Side-chain changes in a nanobody designed against an HTH bat-type domain-containing protein

Target, an HTH bat-type domain-containing protein from Sulfolobaceae: MLLYVVIKTPNLLQFPEFIPKKVTVNILDIRVDGEKGKLLLEIRGDETSAKQVCEEPIKVSKYKFICTNYISSELLKILSQYTIMNGALTDDGIFWTLILNGYTELRELLNSLIDITKEVRVLKVVKAEKKDAITARQEQILRIALEAGFFDYPRRIGLKDLAKKLNISPSSLSEIIRRAEKNVITAYFEEREL

Starting nanobody: EVQLVESGGGLVQPGGSLRLSCTASGMFTGILFMGWYRQAPGNQRELAATIYPDGELNYADSVKGRFTISRDKNTVYLQMNSLKPEDTAVYYCHLFARGSDGIYLLYWGQGTQVTVSS

Modelled complex:
Amino acid sequence: MLLYVVIKTPNLLQFPEFIPKKVTVNILDIRVDGEKGKLLLEIRGDETSAKQVCEEPIKVSKYKFICTNYISSELLKILSQYTIMNGALTDDGIFWTLILNGYTELRELLNSLIDITKEVRVLKVVKAEKKDAITARQEQILRIALEAGFFDYPRRIGLKDLAKKLNISPSSLSEIIRRAEKNVITAYFEEREL
Amino acid sequence: EVQLVESGGGLVQPGGSLRLSCTASGMFTGILFMGWYRQAPGNQRELAATIYPDGELNYADSVKGRFTISRDKNTVYLQMNSLKPEDTAVYYCHLFARGSDGIYLLYWGQGTQVTVSS
Repeated sequence: MLLYVVIKTPNLLQFPEFIPKKVTVNILDIRVDGEKGKLLLEIRGDETSAKQVCEEPIKVSKYKFICTNYISSELLKILSQYTIMNGALTDDGIFWTLILNGYTELRELLNSLIDITKEVRVLKVVKAEKKDAITARQEQILRIALEAGFFDYPRRIGLKDLAKKLNISPSSLSEIIRRAEKNVITAYFEEREL
Repeated sequence: EVQLVESGGGLVQPGGSLRLSCTASGMFTGILFMGWYRQAPGNQRELAATIYPDGELNYADSVKGRFTISRDKNTVYLQMNSLKPEDTAVYYCHLFARGSDGIYLLYWGQGTQVTVSS
């Protein structure tokens, strides 16, 4: 059973000490490699501003870019253990949308977050009704692939480049996408045919 | 303000039973989970049992089969059977609930002593 949870934390990442005006930054994925967290970012703004936020942005559309950044943070070490859908950077902190595997995972997350900051606010908890067909990770990967233009014609990002951005092998990414697609397609036709 | 009132602790012989209760009162609009943690002298606080929405339960391995958690509205109960000296601890009620402002917070009770000795 999946839960969608919205949590507000302080901006403990320290990387947005400077955010260009009229730029929106969203965190799509977190991976921890030793001491540093690798952030997969969505940037909405002009290209010059996007390049100030991250290295090697991939242009998805006129005002939308996908890129990576590396930041060391205790918050990222905790959050990397969970599936995030989105981390919206704002002047008032970071709004995290998480996909959790039931209430036990929510309790564990909250206990971990309280150890590093008292300013955690849980704003929303929603039970997903028809999401049991795929795992939280499968849903995250499909969403990232969709946002990065992987399913577009012409394709905006290929399998190899998307896998690099996600810090996984192309074969692992291909397998995850294929399994997730099968499960979603199966659920779609079961609802219609049965 | 949210208050948690615990009761039911005490002294009991090995093999005995106790029933803990914890009632939540104050300004909140919903309970997401309630349960019990325990802390023995010199140890860290550990989960004993939690009850979630839809009746999902979580027990520590050390109490599984001996303890039963249940909830009636704003009151959570812990039925503790076949008590062992190892169950001696302060038992803390915990509550995760939505306040009237729509923000969820974690609350703790003051604790109730359970002592199992011959």

The site comprised a target helix running from Tyr103 to Asp115 and a neighbouring strand, Val122 to Val125. At the start, binder Leu32, Tyr52 and Pro53 gathered around target Tyr103, while binder Phe33, Tyr37 and Tyr52 engaged target Arg107. In CDR3, Phe96 met target Leu110 and Val122, and Tyr104 lay along the strand.

Residues were numbered sequentially along each chain, not by an antibody scheme. All structures and outcomes were computed, and none was measured. Each step was made from, and compared with, the best design so far, called the working design.

1. P53L replaced a CDR2 proline that rested on target Tyr103. Predicted binding fell relative to the starting design, which was retained. The variant could not be placed reliably on the target, so its contacts offered no explanation.

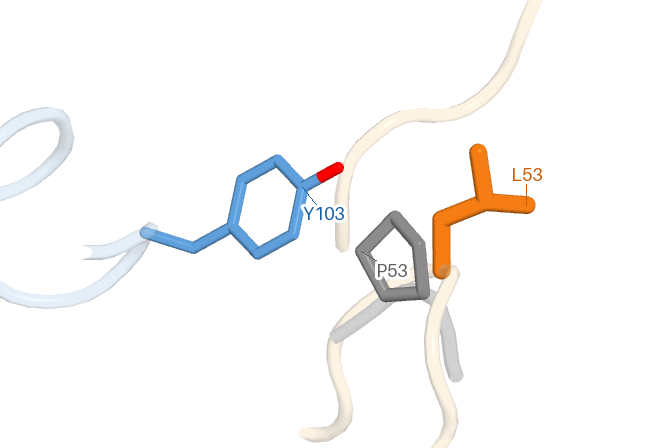
P53L overlaid on the earlier pose beside target Tyr103, with the old side chain gray, the new one orange and target residues blue. Only one of the repeated predictions is pictured each time, with dashes for its possible hydrogen bonds; the discussion ignores those that don't recur across predictions.

2. P53I changed the same proline, and D101S changed a CDR3 aspartate with no steady target contact. The modelled complex was less stable, and the pair was discarded. No dependable pose emerged, and the loss could not be assigned to either change.

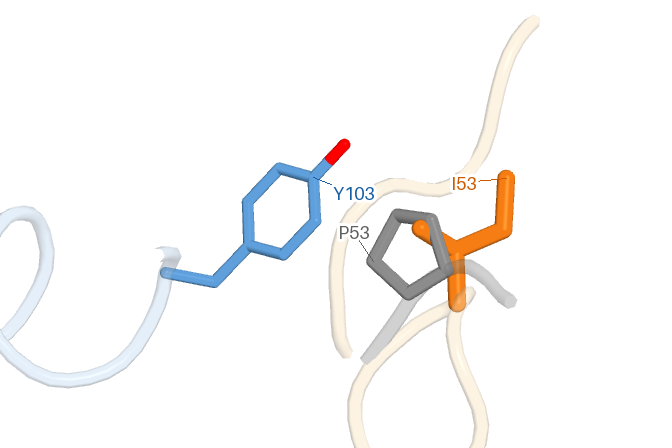
P53I beside target Tyr103.

3. T50R replaced a CDR2 threonine that grazed target Arg107, and L106D a CDR3 leucine that lay against target Ile114. The binder was predicted to bind less readily, and neither change was kept. Its placement was uncertain, but a positive charge beside Arg107 and a carboxylate against hydrophobic Ile114 were both plausible costs.

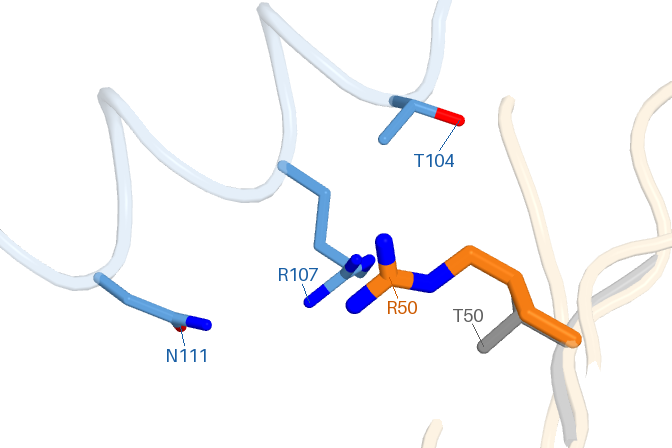
T50R overlaid on the earlier pose, with target Thr104, Arg107 and Asn111.

4. F33Q and P53W altered the CDR1 ring on target Arg107 and the proline on target Tyr103. In terms of predicted binding, the pair was a setback and was dropped. New contacts were unresolved. Glutamine may have offered the arginine too little packing surface, or tryptophan may have been too bulky.

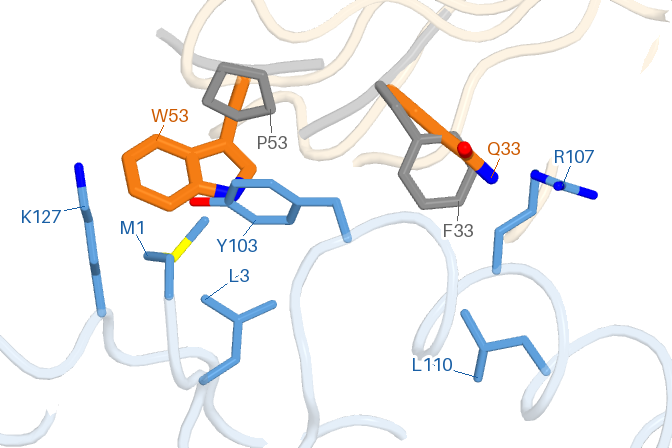
F33Q and P53W overlaid on the earlier pose, with target residues including Tyr103, Arg107 and Leu110.

5. Y52L replaced a tyrosine that touched target Tyr103 and hydrogen-bonded to Arg107. Y104Q replaced one that covered target Val122, Lys124 and Val125 and paired backbones with Val122. The combination appeared detrimental to computed binding and was rejected. No convincing arrangement was found. Two aromatic rings were gone, and leucine had no hydroxyl to offer Arg107, which probably contributed.

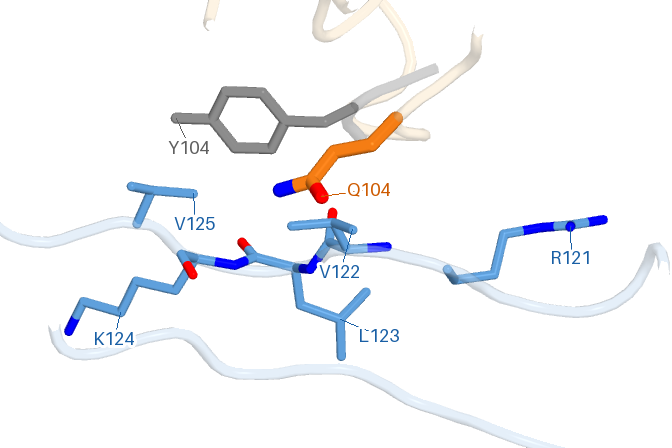
Y104Q overlaid on the earlier pose, along target Arg121 to Val125.

6. L32F enlarged the CDR1 leucine contacting target Tyr103 and Val125, while Y104D changed the tyrosine on the target strand. Predicted binding went down, and the working design stood. The pose was unreliable, but aspartate likely suited the strand's valines poorly, and phenylalanine may have crowded its neighbours.

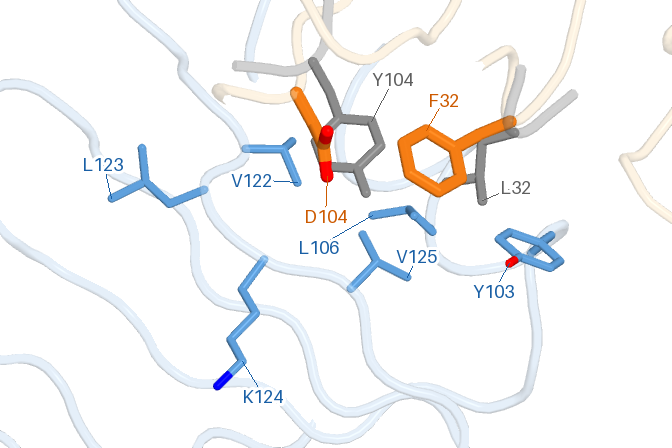
Y104D and L32F, with target Tyr103, Leu106 and Val122 to Val125.

7. F33L changed the ring against target Arg107, and E56P a CDR2 glutamate that only brushed target Thr104. The complex was computed to be less stable, so both were set aside. With no settled pose, the cause remained open: a flat face for the arginine had been lost, and proline could have distorted the loop.

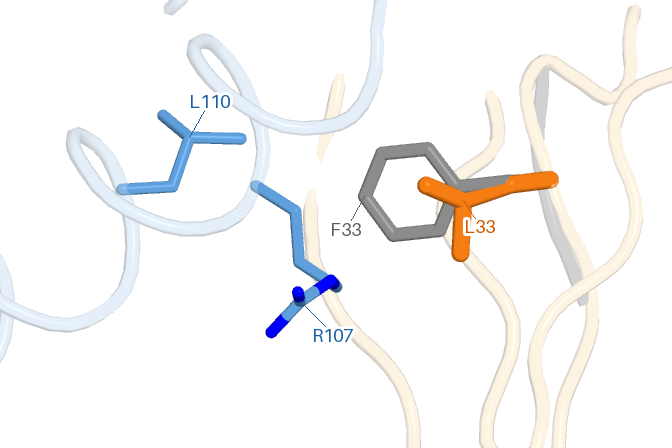
F33L overlaid on the earlier pose, with target Arg107 and Leu110.

8. F96L and G99S changed two CDR3 residues, a phenylalanine against target Leu110 and Val122 and a glycine without lasting target contact. The binder was now expected to bind more readily, and both changes entered the working design. Leu96 retained the contact with target Leu110, while Ser99 made no steady contact. Binder His94 gained a hydrogen bond to target Asn111, and binder Tyr104 lost its packing on target Lys124. The smaller leucine may have let the binder settle against the helix, although serine could also have shaped the loop.

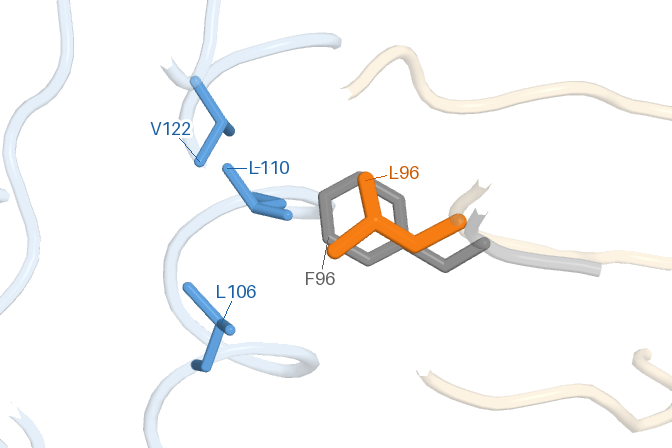
F96L among target Leu106, Leu110 and Val122.

9. Y52Q replaced the tyrosine that now lay against target Tyr103, Thr104 and Arg107 and hydrogen-bonded to the arginine. For predicted binding this was a large move backward, and tyrosine stayed. The variant had no trustworthy pose. As a single change, it suggested that a flexible hydrogen-bonding side chain could not substitute for the ring and its hydroxyl.

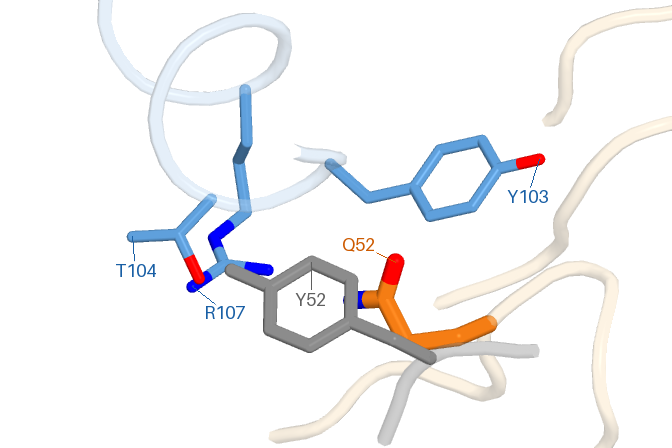
Y52Q with target Tyr103, Thr104 and Arg107.

10. L32E changed the leucine against target Tyr103 and Val125, and D54Y a CDR2 aspartate by then in marginal contact with target Lys127. The pair appeared highly detrimental to modelled binding and was not adopted. Contacts could not be established, but placing a charge on a nonpolar patch was a likely penalty.

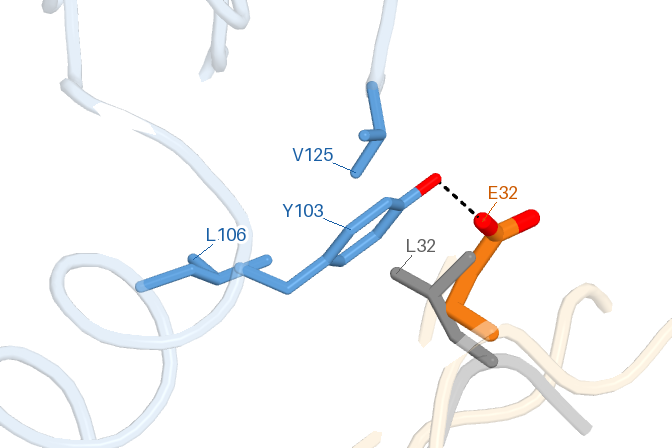
L32E near target Tyr103, Leu106 and Val125.

11. E56S shortened the glutamate at the edge of target Thr104, and L96F returned the leucine on target Leu110 to phenylalanine. Predicted binding dropped sharply, leaving the working design unchanged. The variant's position was ill-defined. The result was consistent with Leu96 having mattered in step 8, though the accompanying E56S prevented a firm attribution.

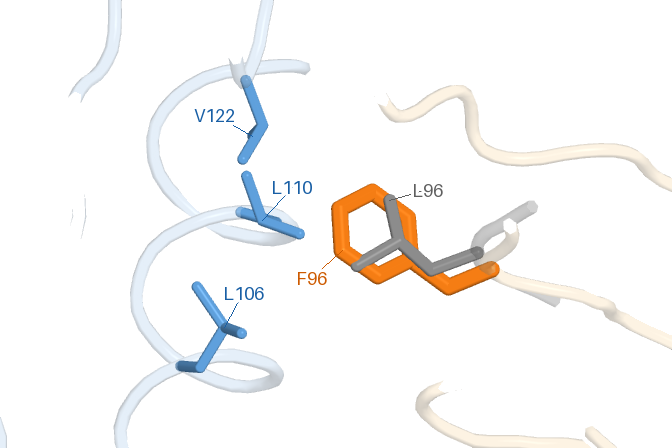
L96F among target Leu106, Leu110 and Val122.

12. P53I, this time alone, replaced the proline on target Tyr103. The modelled complex was more stable, and the change was carried forward. Ile53 still contacted Tyr103. Binder Arg45 took over hydrogen bonding to target Asn111 from binder Tyr37 and His94, Leu96 reached target Leu106, and framework Trp108 met target Ile114. Isoleucine's branching near the backbone may have seated the binder in a way that leucine and tryptophan had not. The contrast with step 2 could have reflected either the absence of D101S or the presence of Leu96 and Ser99.

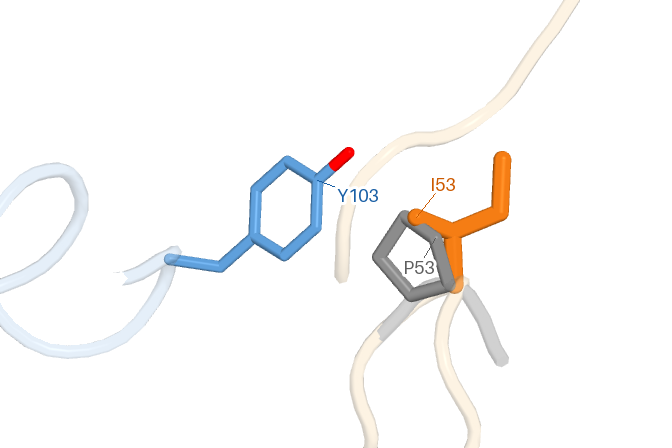
P53I next to target Tyr103.

13. F33L and Y52K replaced two rings against target Arg107. The tyrosine also touched target Tyr103 and Thr104 and hydrogen-bonded to Thr104 and Arg107. The binder was predicted to bind far less readily, and both rings were retained. No clear binding mode emerged. Arg107 had probably lost its aromatic cover, and lysine may also have repelled it.

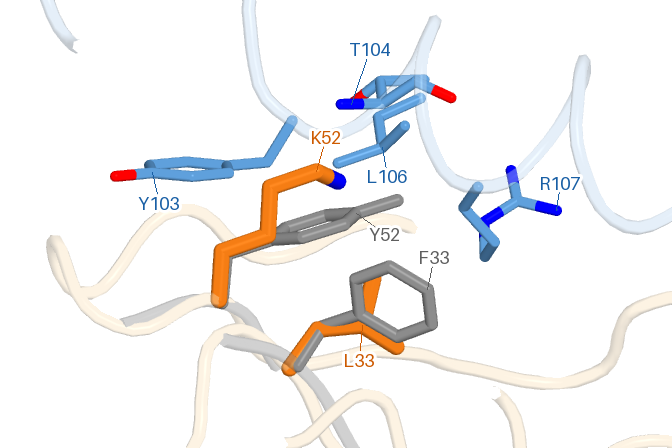
Y52K and F33L overlaid on the earlier pose, with target Tyr103, Thr104, Leu106 and Arg107.

14. Y52H changed the same tyrosine, and D54I the aspartate that now rested on target Tyr103. In terms of computed binding, this was a major loss, and the pair was abandoned. The geometry remained uncertain. Histidine may have been too short to reproduce the tyrosine's contacts, though a cost from D54I could not be excluded.

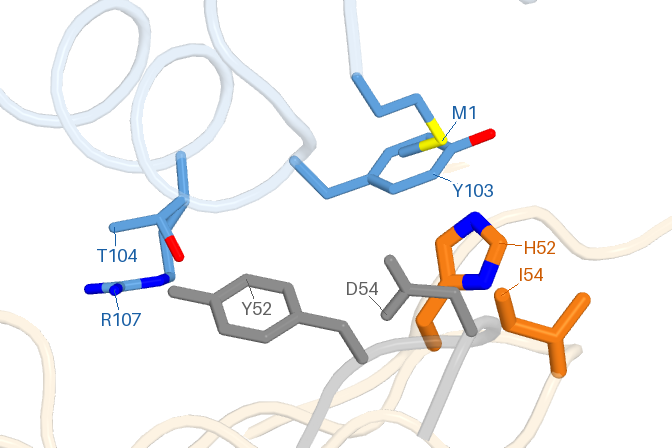
Y52H and D54I with target Met1, Tyr103, Thr104 and Arg107.

15. N58T replaced a CDR2 asparagine hydrogen-bonded to target Arg107. Y104I replaced the tyrosine that lay on target Val122 and Val125 and shared a backbone hydrogen bond with Val122. Together they appeared strongly detrimental to predicted binding and were discarded. No reliable pose was available, but threonine may have fallen short of the arginine, and isoleucine may have covered the strand less well.

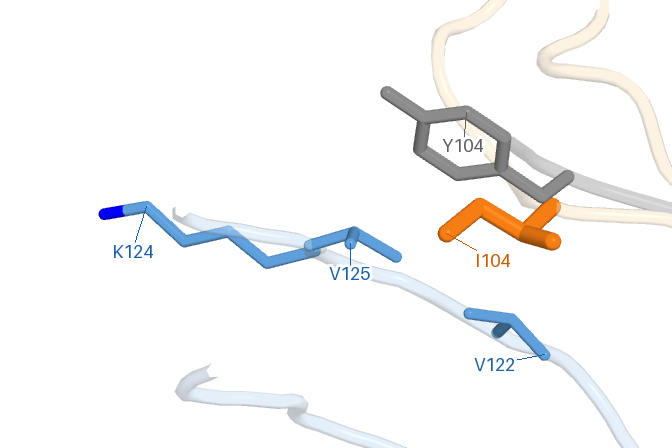
Y104I overlaid on the earlier pose, with target Val122, Lys124 and Val125.

16. L32I altered the leucine on target Tyr103 and Val125, and T50F the threonine that by then leaned on target Arg107. Predicted binding rose, and both changes were kept. Ile32 touched Tyr103 but no longer Val125, while Phe50 and framework Tyr37 packed against Arg107. Binder Phe33 gained target Leu110, and Leu96 exchanged that contact for target Val122. Binder Leu47 and Ile103 lost contact with target Arg107 and Arg121, respectively. An added ring beside Arg107 could have supplied a cation–π interaction, but neither change was tested alone.

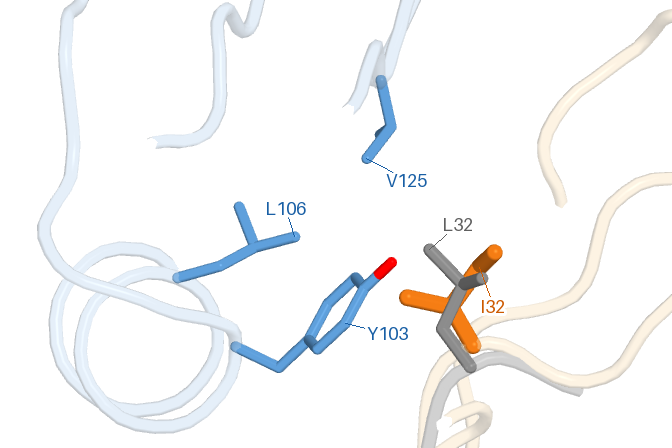
L32I near target Tyr103, Leu106 and Val125.

The design from step 16 was the best overall, carrying L32I, T50F, P53I, F96L and G99S. Its predicted binding was far better than that of the start, and its interface was modelled with moderate confidence.

Final nanobody: EVQLVESGGGLVQPGGSLRLSCTASGMFTGIIFMGWYRQAPGNQRELAAFIYIDGELNYADSVKGRFTISRDKNTVYLQMNSLKPEDTAVYYCHLLARSSDGIYLLYWGQGTQVTVSS

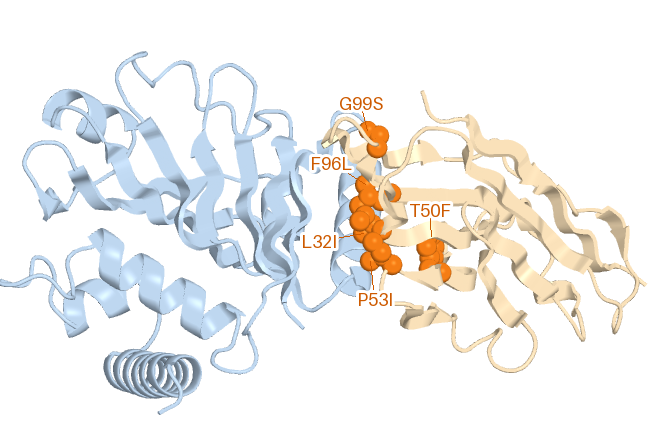
The whole final complex, with the target pale blue, the binder pale orange and side chains that differ from the start as orange spheres.

Overall, the predictions favored a binder that surrounded target Arg107 with aromatic rings and neutral hydrogen-bond partners: Phe33, Tyr37, Phe50, Tyr52 and Asn58. The evidence was clearest for Tyr52, whose replacement alone caused a large predicted loss. Target Tyr103 was best served by aliphatic residues at binder positions 32 and 53, although the benefit of Ile53 depended on the rest of the sequence. In CDR3, the predictions favored leucine at 96 for the hydrophobic surface between helix and strand, and tyrosine at 104 along the strand. Framework Arg45, paired with target Asn111 and Asp115, and framework Trp108, against target Ile114, extended the final interface. The predictions disfavored losing the rings at binder positions 33, 52 and 104 or introducing charge at 32, 50, 52, 104 or 106, though most of that evidence came from paired changes.